User: What is the target, and where does the antibody sit on it?

Expert: The target is aspartate 1-decarboxylase, the enzyme that converts aspartate to beta-alanine. The modelled site consists mostly of loops and strands, with a small contribution from a helix. Every structure and binding effect discussed here is computed, not measured.

User: These are the sequences.

Target: MNISLLRTKIHRATVTGADLNYEGSVSICPDLIKASGLLMNERVDIYNCNNGARFSTYVIKGKKGEICLNGAAARHVQKGDLVIICSYCGLSMDEAKKHEPTVVFVNAKNKVTEKRKEDRKNNK

Starting antibody Fv: VH: EVQLVESGGALVQPGRSLRLSCAASGFTLSNYFMHWVRQAPGKGLEWVSGIRANVNLTGYADSVKGRFTISRDNAKNSLYLQVNSLRAEDTALYYCVKADPYYDRKEKQTPLDEYWGQGTLVTVSS VL: DIVMTQFPLSLPVTPGEPASISCRSSQSLNEFNSDADLDWYLQKPGQSPQLLIYLVSNRASGVPDRFSGSGSGTDFTLKISRVEAEDVGVYYCMQAIKGYTFGQGTRLEIK

Structure prediction before any mutation:
């Protein structure tokens, strides 16, 4: 039996743009891609802390400091909104017991302030 | 023309409270990062608190956390700092600061700028 | 907690000569970010502070090109190629990665 666990999360990143004229995607700062371990074209779920919107899209490389929602995803955000960007993975129960998700914290400029593995009791 | 006018500083006894105000003109305050930075007489700069553009997400220095509250009133285009349980070490000139959210520079790179008010003096005298 | 330490604390300079101010952080400002969020401020006598340099090396609006910044990791430098009388004041570095922390300041004076 496989269950879905958090693989990686970028916590409360700042939306820098929204562009309706492109294919649906999220353009993500290269430093955040590196820190989170997100892959190009990886599916992500995005939670907008400002308006409560929840939607899915896929990762593309953006410019430094950039978090830009493209295509239909652009309708769910405004510049300056806080978003949580999550990726999930399917794991067996045995794999899940060993799993440590990556959590990336950022400041208002989308600079990484801290990177850590999930601080859960089972992961000690 | 951007203007930031601080007020509300006073001479008070320890344990008292004040409300510092910063009246902004020449820009829409909620579109920018706004900060309070203080400077004790003859000393260096210390960041106190900030509030982000377009959201009510606030931050505080450890030295003031739990005692100070930053807020804004968009209708009055004003920034506030409620300063409670004042201590002698809170004596300082308190500056209101407008910071550009530089994450928004996508077409043509223009140099960043910041605007600082002249400050309002808080003196806590035992 | 990132502590910022400046050196020297006092810098007497002859007009027309170069000046250099060092800033050291207690931890790397580049550990996870390709560029450091390290800024420099100048507070001229009797004035409010003004932004001079942001992101290590970018000059703020209206700042002359005799001012330059460099560095990475834990070590950062502000240079003035030729000091002028209006450059007198206190210089502060500031990190803005994890909170906001100023250095203690460097007083530049004409000798």
């Amino acid at each position: 039996m496989n269950i879905s666990l958090l693989r990686t999360k970028i916590h409360r990143a700042t939306v820098t743009g929204a562009d309706l004229n492109y294919e649906g995607s999220v353009s993500i700062c290269p430093d955040l891609i590196k820190a989170s371990g997100l892959l190009m074209n990886e599916r992500v779920d995005i939670y907008n802390c400002n308006n409560g919107a929840r939607f899915s899209t896929y990762v593309i490389k953006g410019k430094k400091g950039e978090i830009c929602l493209n295509g239909a995803a652009a309708r769910h955000v405004q510049k300056g909104d806080l978003v949580i960007i999550c990726s999930y993975c399917g794991l067996s129960m045995d794999e899940a017991k060993k799993h440590e998700p990556t959590v990336v914290f950022v400041n208002a400029k989308n600079k990484v302030t801290e990177k850590r593995k999930e601080d859960r009791k089972n992961n000690k | 023309e951007v203007q930031l006018v601080e007020s509300g500083g006073a001479l008070v006894q320890p344990g008292r409270s004040l409300r510092l105000s910063c009246a902004a003109s020449g820009f829409t305050l909620s579109n920018y990062f706004m900060h309070w930075v203080r400077q004790a007489p003859g000393k260096g700069l210390e960041w106190v608190s900030g509030i982000r553009a377009n959201v009510n997400l606030t931050g505080y220095a450890d030295s003031v956390k739990g005692r100070f509250t930053i807020s804004r009133d968009n209708a009055k285009n004003s920034l506030y700092l409620q300063v409670n349980s004042l201590r002698a070490e809170d004596t300082a000139l308190y500056y209101c600061v407008k910071a550009d959210p530089y994450y928004d520079r996508k077409e043509k790179q223009t140099p960043l700028d910041e605007y600082w008010g002249q400050g309002t003096l808080v003196t806590v005298s035992s | 907690d990132i502590v910022m330490t400046q050196f020297p604390l006092s810098l007497p300079v002859t007009p027309g000569e170069p000046a250099s101010i060092s800033c050291r952080s207690s931890q790397s400002l580049n550990e996870f970010n390709s560029d450091a969020d390290l800024d420099w401020y100048l507070q001229k006598p009797g004035q409010s502070p003004q932004l001079l340099i942001y992101l290590v090396s970018n000059r703020a609006s209206g700042v002359p090109d005799r001012f330059s910044g460099s560095g990475s990791g834990t070590d950062f430098t502000l240079k003035i190629s030729r000091v002028e009388a209006e450059d007198v004041g206190v210089y502060y570095c500031m990190q803005a990665i994890k909170g906001y922390t100023f250095g203690q300041g460097t007083r530049l004076e004409i000798k």

How do they meet?

Expert: With each chain numbered sequentially, heavy Phe33 and Arg52 rest on target Ala108, while heavy CDR3 reaches target Thr16, Lys79 and Lys109. Light CDR1 meets target Asp31, Lys109, Lys111, Val112 and Lys115, and the backbone of light CDR3 hydrogen-bonds to target Asn107.

User: The first round is heavy p.Ala99Glu, in CDR3, where alanine has no steady contact with the target. True or false: this boosts predicted affinity.

Expert: True, predicted affinity goes up, and the variant becomes the incumbent, the best design so far and the basis for the next substitution. Heavy Glu99 forms a salt bridge with target Lys109, and that charge pairing probably explains the gain. Elsewhere, light Lys98 settles against target Thr113, while heavy Tyr102 leaves target Lys109 and heavy Tyr103 leaves target Thr16 and Lys79.

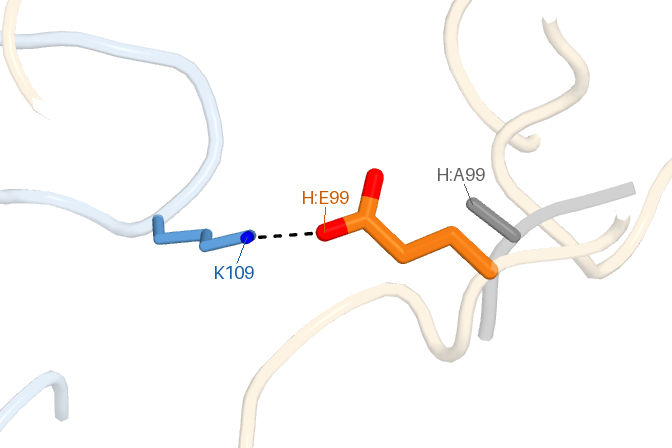
Heavy p.Ala99Glu is shown with the old side chain in gray, the new one in orange and target Lys109 in blue. Only one of the repeated predictions is pictured each time, with dashes for its possible hydrogen bonds; the description keeps to bonds found in a majority of the models.

User: Light Asn33, in CDR1, lies against target Lys111 and Val112 and hydrogen-bonds to the latter's backbone. Classify p.Asn33His as affinity-enhancing, affinity-reducing or neutral.

Expert: Strongly affinity-reducing, by prediction. The variant cannot be placed reliably on the target, so its contacts are unknown. A histidine ring may be unable to reproduce the backbone hydrogen bond of the compact amide.

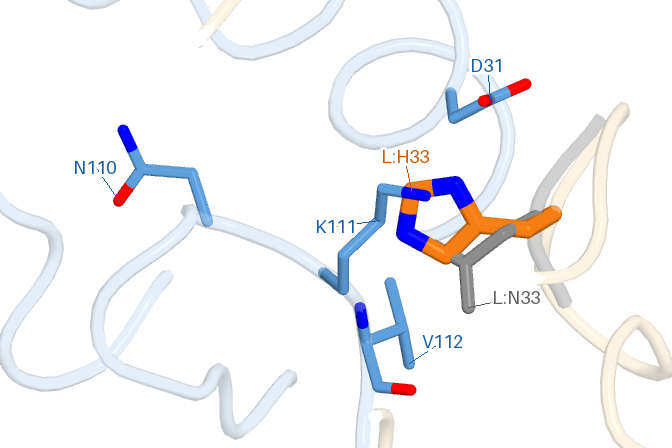
Light p.Asn33His appears with target Asp31, Asn110, Lys111 and Val112.

User: Heavy Val55, in CDR2, only grazes target Asn50 and Gly80. If p.Val55Pro is the only difference from the incumbent, does binding stay the same?

Expert: No, it is predicted to fall sharply, and no dependable arrangement emerges. Such faint contacts hardly explain the loss. Proline restricts the backbone and removes an amide hydrogen, so it may distort the loop.

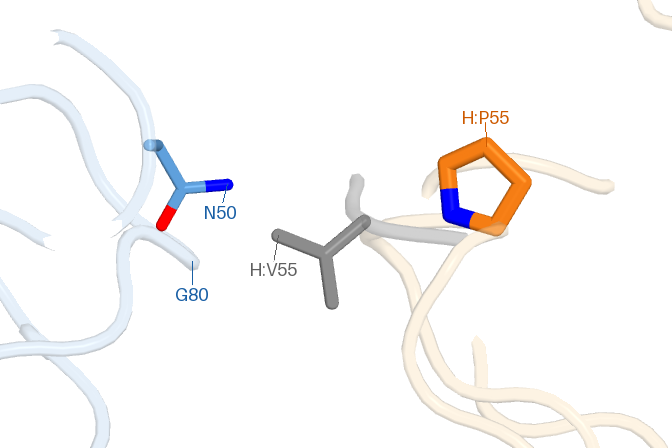
Heavy p.Val55Pro is overlaid on the earlier pose beside target Asn50 and Gly80.

User: Heavy Phe33, in CDR1, rests on target Ala108. A colleague asks whether p.Phe33Arg binds more poorly or more strongly than the incumbent. What is your view?

Expert: More poorly, according to the prediction. Arginine still touches target Ala108 and hydrogen-bonds to its backbone, but brings positive charge close to target Lys109. Heavy Tyr102 regains that lysine, and heavy Arg105 adds a salt bridge to target Glu66 and a hydrogen bond to target Asn70. Repulsion and the loss of the phenyl ring's fit plausibly outweigh these additions.

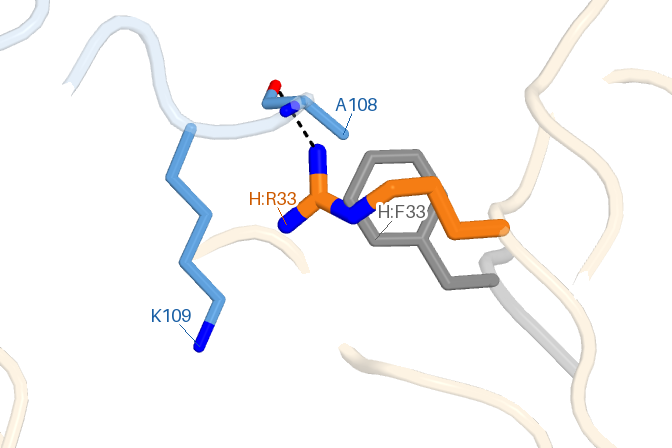
Heavy p.Phe33Arg is drawn with target Ala108 and Lys109.

User: At that same phenylalanine over target Ala108, evaluate heavy p.Phe33Trp: better binder, worse binder or equivalent?

Expert: A far worse binder in the model, with no trustworthy placement. Being aromatic is apparently not enough, and the larger indole may not fit where the phenyl ring does. Heavy Phe33 stays.

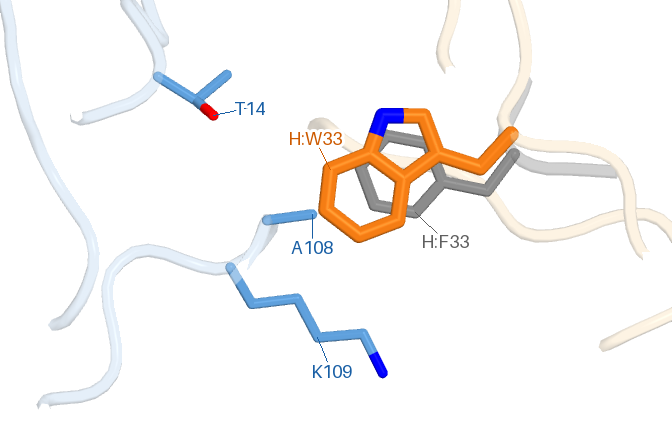
Heavy p.Phe33Trp is overlaid on the earlier pose with target Thr14, Ala108 and Lys109.

User: Back to light Asn33, which contacts target Lys111 and Val112. True or false: p.Asn33Tyr raises affinity.

Expert: False; computed affinity drops steeply, and the binding geometry is unresolved. Tyrosine and histidine both put a ring in place of a small amide, which suggests that this spot beside the target backbone has little tolerance for bulk.

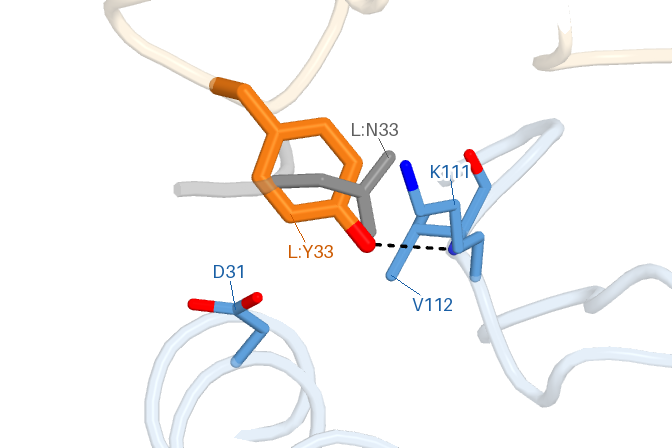
Light p.Asn33Tyr appears with target Asp31, Lys111 and Val112.

User: Heavy Glu107, in CDR3, brushes target Lys63 and Lys64. Is p.Glu107Trp affinity-enhancing, affinity-reducing or neutral?

Expert: It is predicted to be affinity-reducing, by a wide margin. The complex is too uncertain to read contacts from. Glutamate may attract those lysines even without close contact, whereas tryptophan removes the charge and adds considerable bulk.

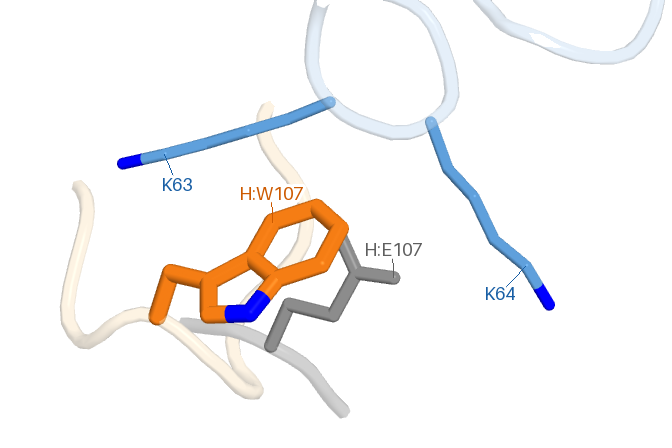
Heavy p.Glu107Trp is shown with target Lys63 and Lys64.

User: Heavy Arg52, in CDR2, leans on target Ala108. With p.Arg52Leu as the only change, does binding remain the same?

Expert: Yes, it is expected to stay about the same, so the incumbent keeps arginine. Leucine also lies against target Ala108, suggesting that nonpolar contact matters more here than positive charge.

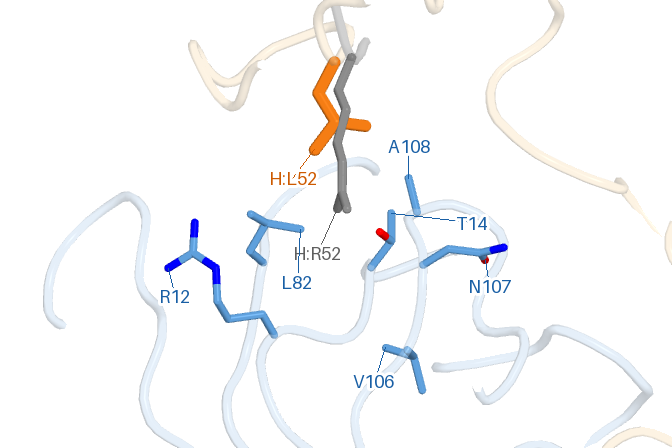
Heavy p.Arg52Leu is drawn among target Arg12, Thr14, Leu82, Val106, Asn107 and Ala108.

User: Light Asp37, in CDR1, makes only glancing contact with target Lys109 and Lys111 in the incumbent. My colleague wonders how p.Asp37Arg compares. What is your opinion?

Expert: It is predicted to bind much more poorly, and it finds no convincing position on the target. The likely cause is a long, positive side chain replacing a short, negative one beside those lysines.

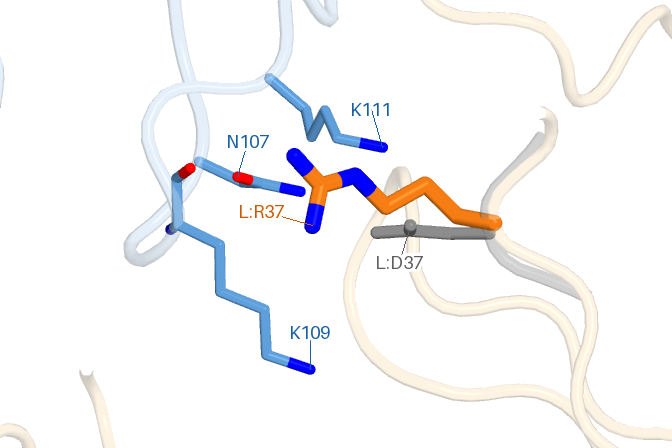
Light p.Asp37Arg is overlaid on the earlier pose with target Asn107, Lys109 and Lys111.

User: Light Ile97, in CDR3, touches target Lys111, and its backbone hydrogen-bonds to target Asn107. Evaluate p.Ile97Leu: better, worse or equivalent?

Expert: A better binder, as computed, and it joins heavy Glu99 in the incumbent. Leucine keeps the backbone bond but rests on target Thr113 instead, while light Asp35 gains contact with target Lys64. Moving the side chain's branch outward may let it fit better against the target strand.

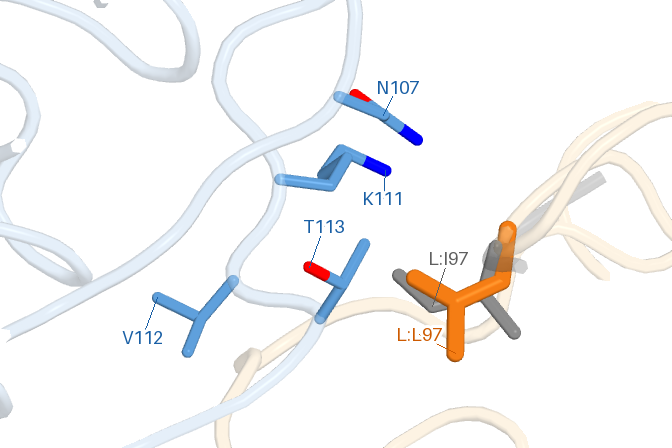
Light p.Ile97Leu appears with target Asn107, Lys111, Val112 and Thr113.

User: Heavy Lys106, in CDR3, just reaches target Lys63. True or false: p.Lys106Ser boosts affinity.

Expert: True, modelled affinity rises, and this substitution is carried forward too. Serine makes no lasting target contact, and light Asp35 loses its packing against target Lys64, so the contacts do not explain the gain. Removing a positive charge near target lysines may ease repulsion.

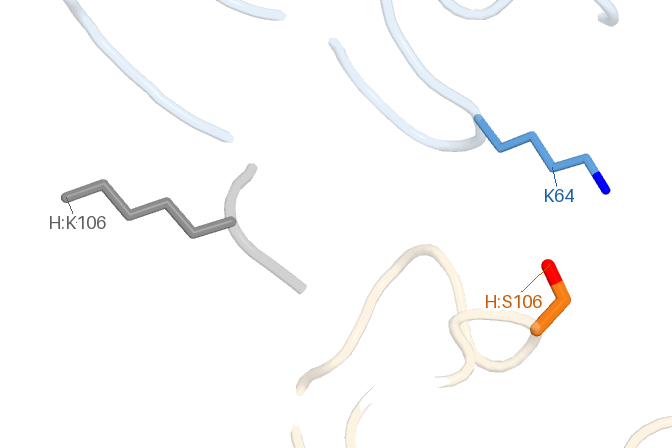
Heavy p.Lys106Ser is shown with target Lys64, with the earlier binder overlaid on the variant's pose.

User: Light Asp37 now sits against target Lys111 and forms a salt bridge with it. Classify p.Asp37Asn as enhancing, reducing or neutral for affinity.

Expert: Greatly reducing, in the prediction, with no credible bound structure. Asparagine is nearly the same size as aspartate but uncharged. Together with the arginine round, this points to the negative charge as what matters.

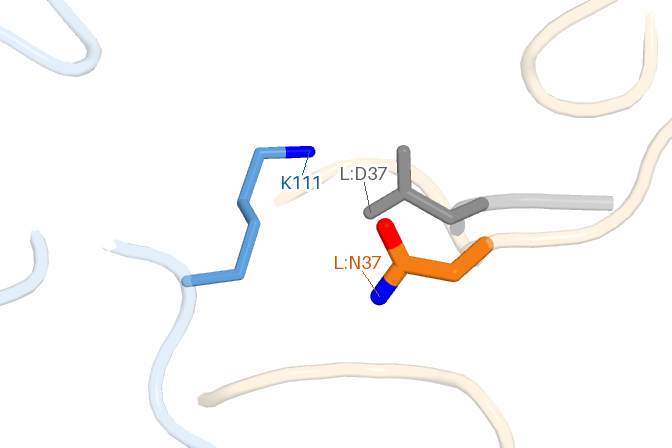
Light p.Asp37Asn is overlaid on the earlier pose beside target Lys111.

User: Light Ser34, in CDR1, hydrogen-bonds to target Asp31 through both backbone and side chain. If p.Ser34Gly is the only difference, is binding unchanged?

Expert: No, predicted binding decreases greatly. The backbone bond survives, the side-chain bond disappears and the antibody shifts on the target. Having no side chain at all may leave the loop too flexible to hold its position.

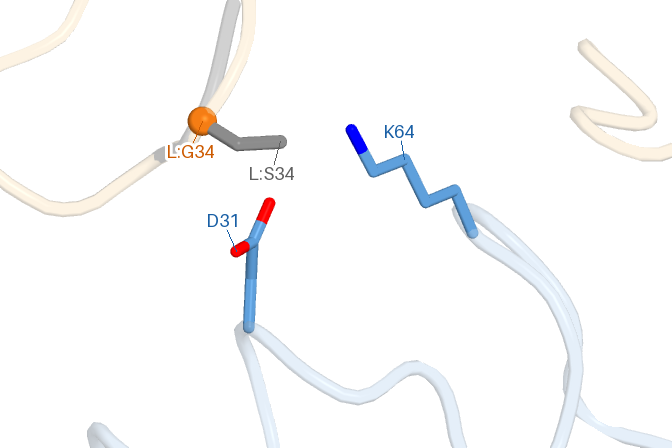
Light p.Ser34Gly is drawn with target Asp31 and Lys64.

User: Light Leu97 rests on target Thr113, with its backbone bonded to target Asn107. My colleague asks whether p.Leu97Arg strengthens or weakens binding. What do you think?

Expert: It is predicted to weaken binding severely. Yet arginine keeps those contacts and adds hydrogen bonds to the backbone of target Val112 and Thr113. Heavy Glu107 also gains contact with target Lys63, while heavy Tyr103 loses target Gly65. These changes do not readily explain the drop, though positive charge on a lysine-rich surface might.

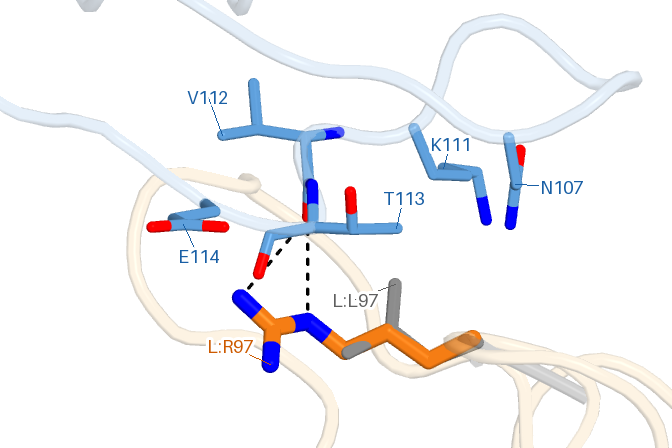
Light p.Leu97Arg appears with target Asn107, Lys111, Val112, Thr113 and Glu114.

User: Return to light Ser34 and its hydrogen bonds with target Asp31. Is p.Ser34Val better, worse or equivalent?

Expert: About equivalent in predicted binding, so serine stays. Valine keeps the backbone bond and nestles against target Asp31. The hydroxyl thus seems dispensable, provided a side chain is there to fill the space or steady the loop.

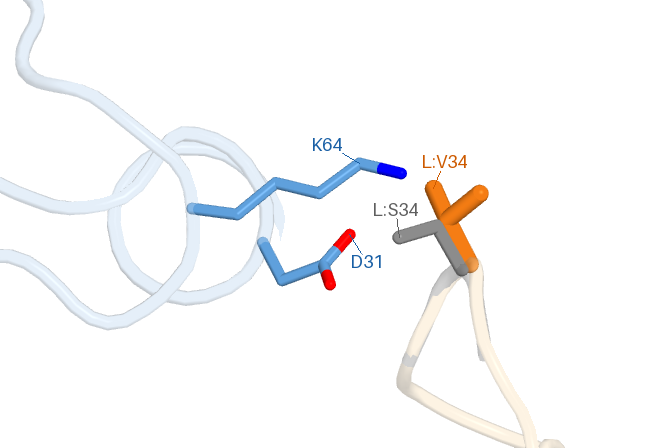
Light p.Ser34Val is shown with target Asp31 and Lys64.

User: Which design comes out best overall?

Expert: The one combining heavy p.Ala99Glu, heavy p.Lys106Ser and light p.Ile97Leu. It is predicted to bind far better than the starting design, although confidence in its modelled interface is only moderate.

Final design: VH: EVQLVESGGALVQPGRSLRLSCAASGFTLSNYFMHWVRQAPGKGLEWVSGIRANVNLTGYADSVKGRFTISRDNAKNSLYLQVNSLRAEDTALYYCVKEDPYYDRSEKQTPLDEYWGQGTLVTVSS VL: DIVMTQFPLSLPVTPGEPASISCRSSQSLNEFNSDADLDWYLQKPGQSPQLLIYLVSNRASGVPDRFSGSGSGTDFTLKISRVEAEDVGVYYCMQALKGYTFGQGTRLEIK

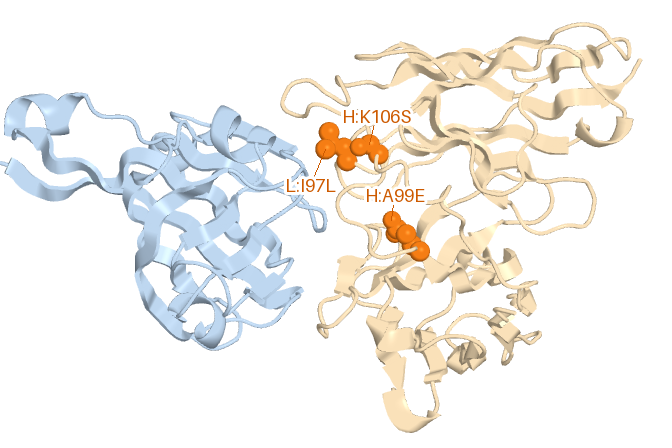
The whole final complex shows the target in pale blue and the binder in pale orange, with side chains that differ from the start as orange spheres.

User: What does this target want from a binder?

Expert: The predictions favor acidic side chains facing its lysines. In the final model, heavy Glu99 pairs with target Lys109, light Asp37 with target Lys111, and light Asp35 with target Lys64. Heavy Glu107 also appears worth keeping, and serine is preferred to lysine at heavy position 106.

They also favor a close fit along target Asn107 to Thr113: phenylalanine at heavy position 33, a small amide at light position 33 and leucine at light position 97. There is some latitude at heavy position 52, which accepts arginine or leucine, and at light position 34, which accepts serine or valine.

They argue against arginine at heavy position 33 or light positions 37 and 97, and against neutralizing light Asp37. Rings at light position 33, tryptophan at heavy positions 33 and 107, proline at heavy position 55 and glycine at light position 34 are likewise disfavored.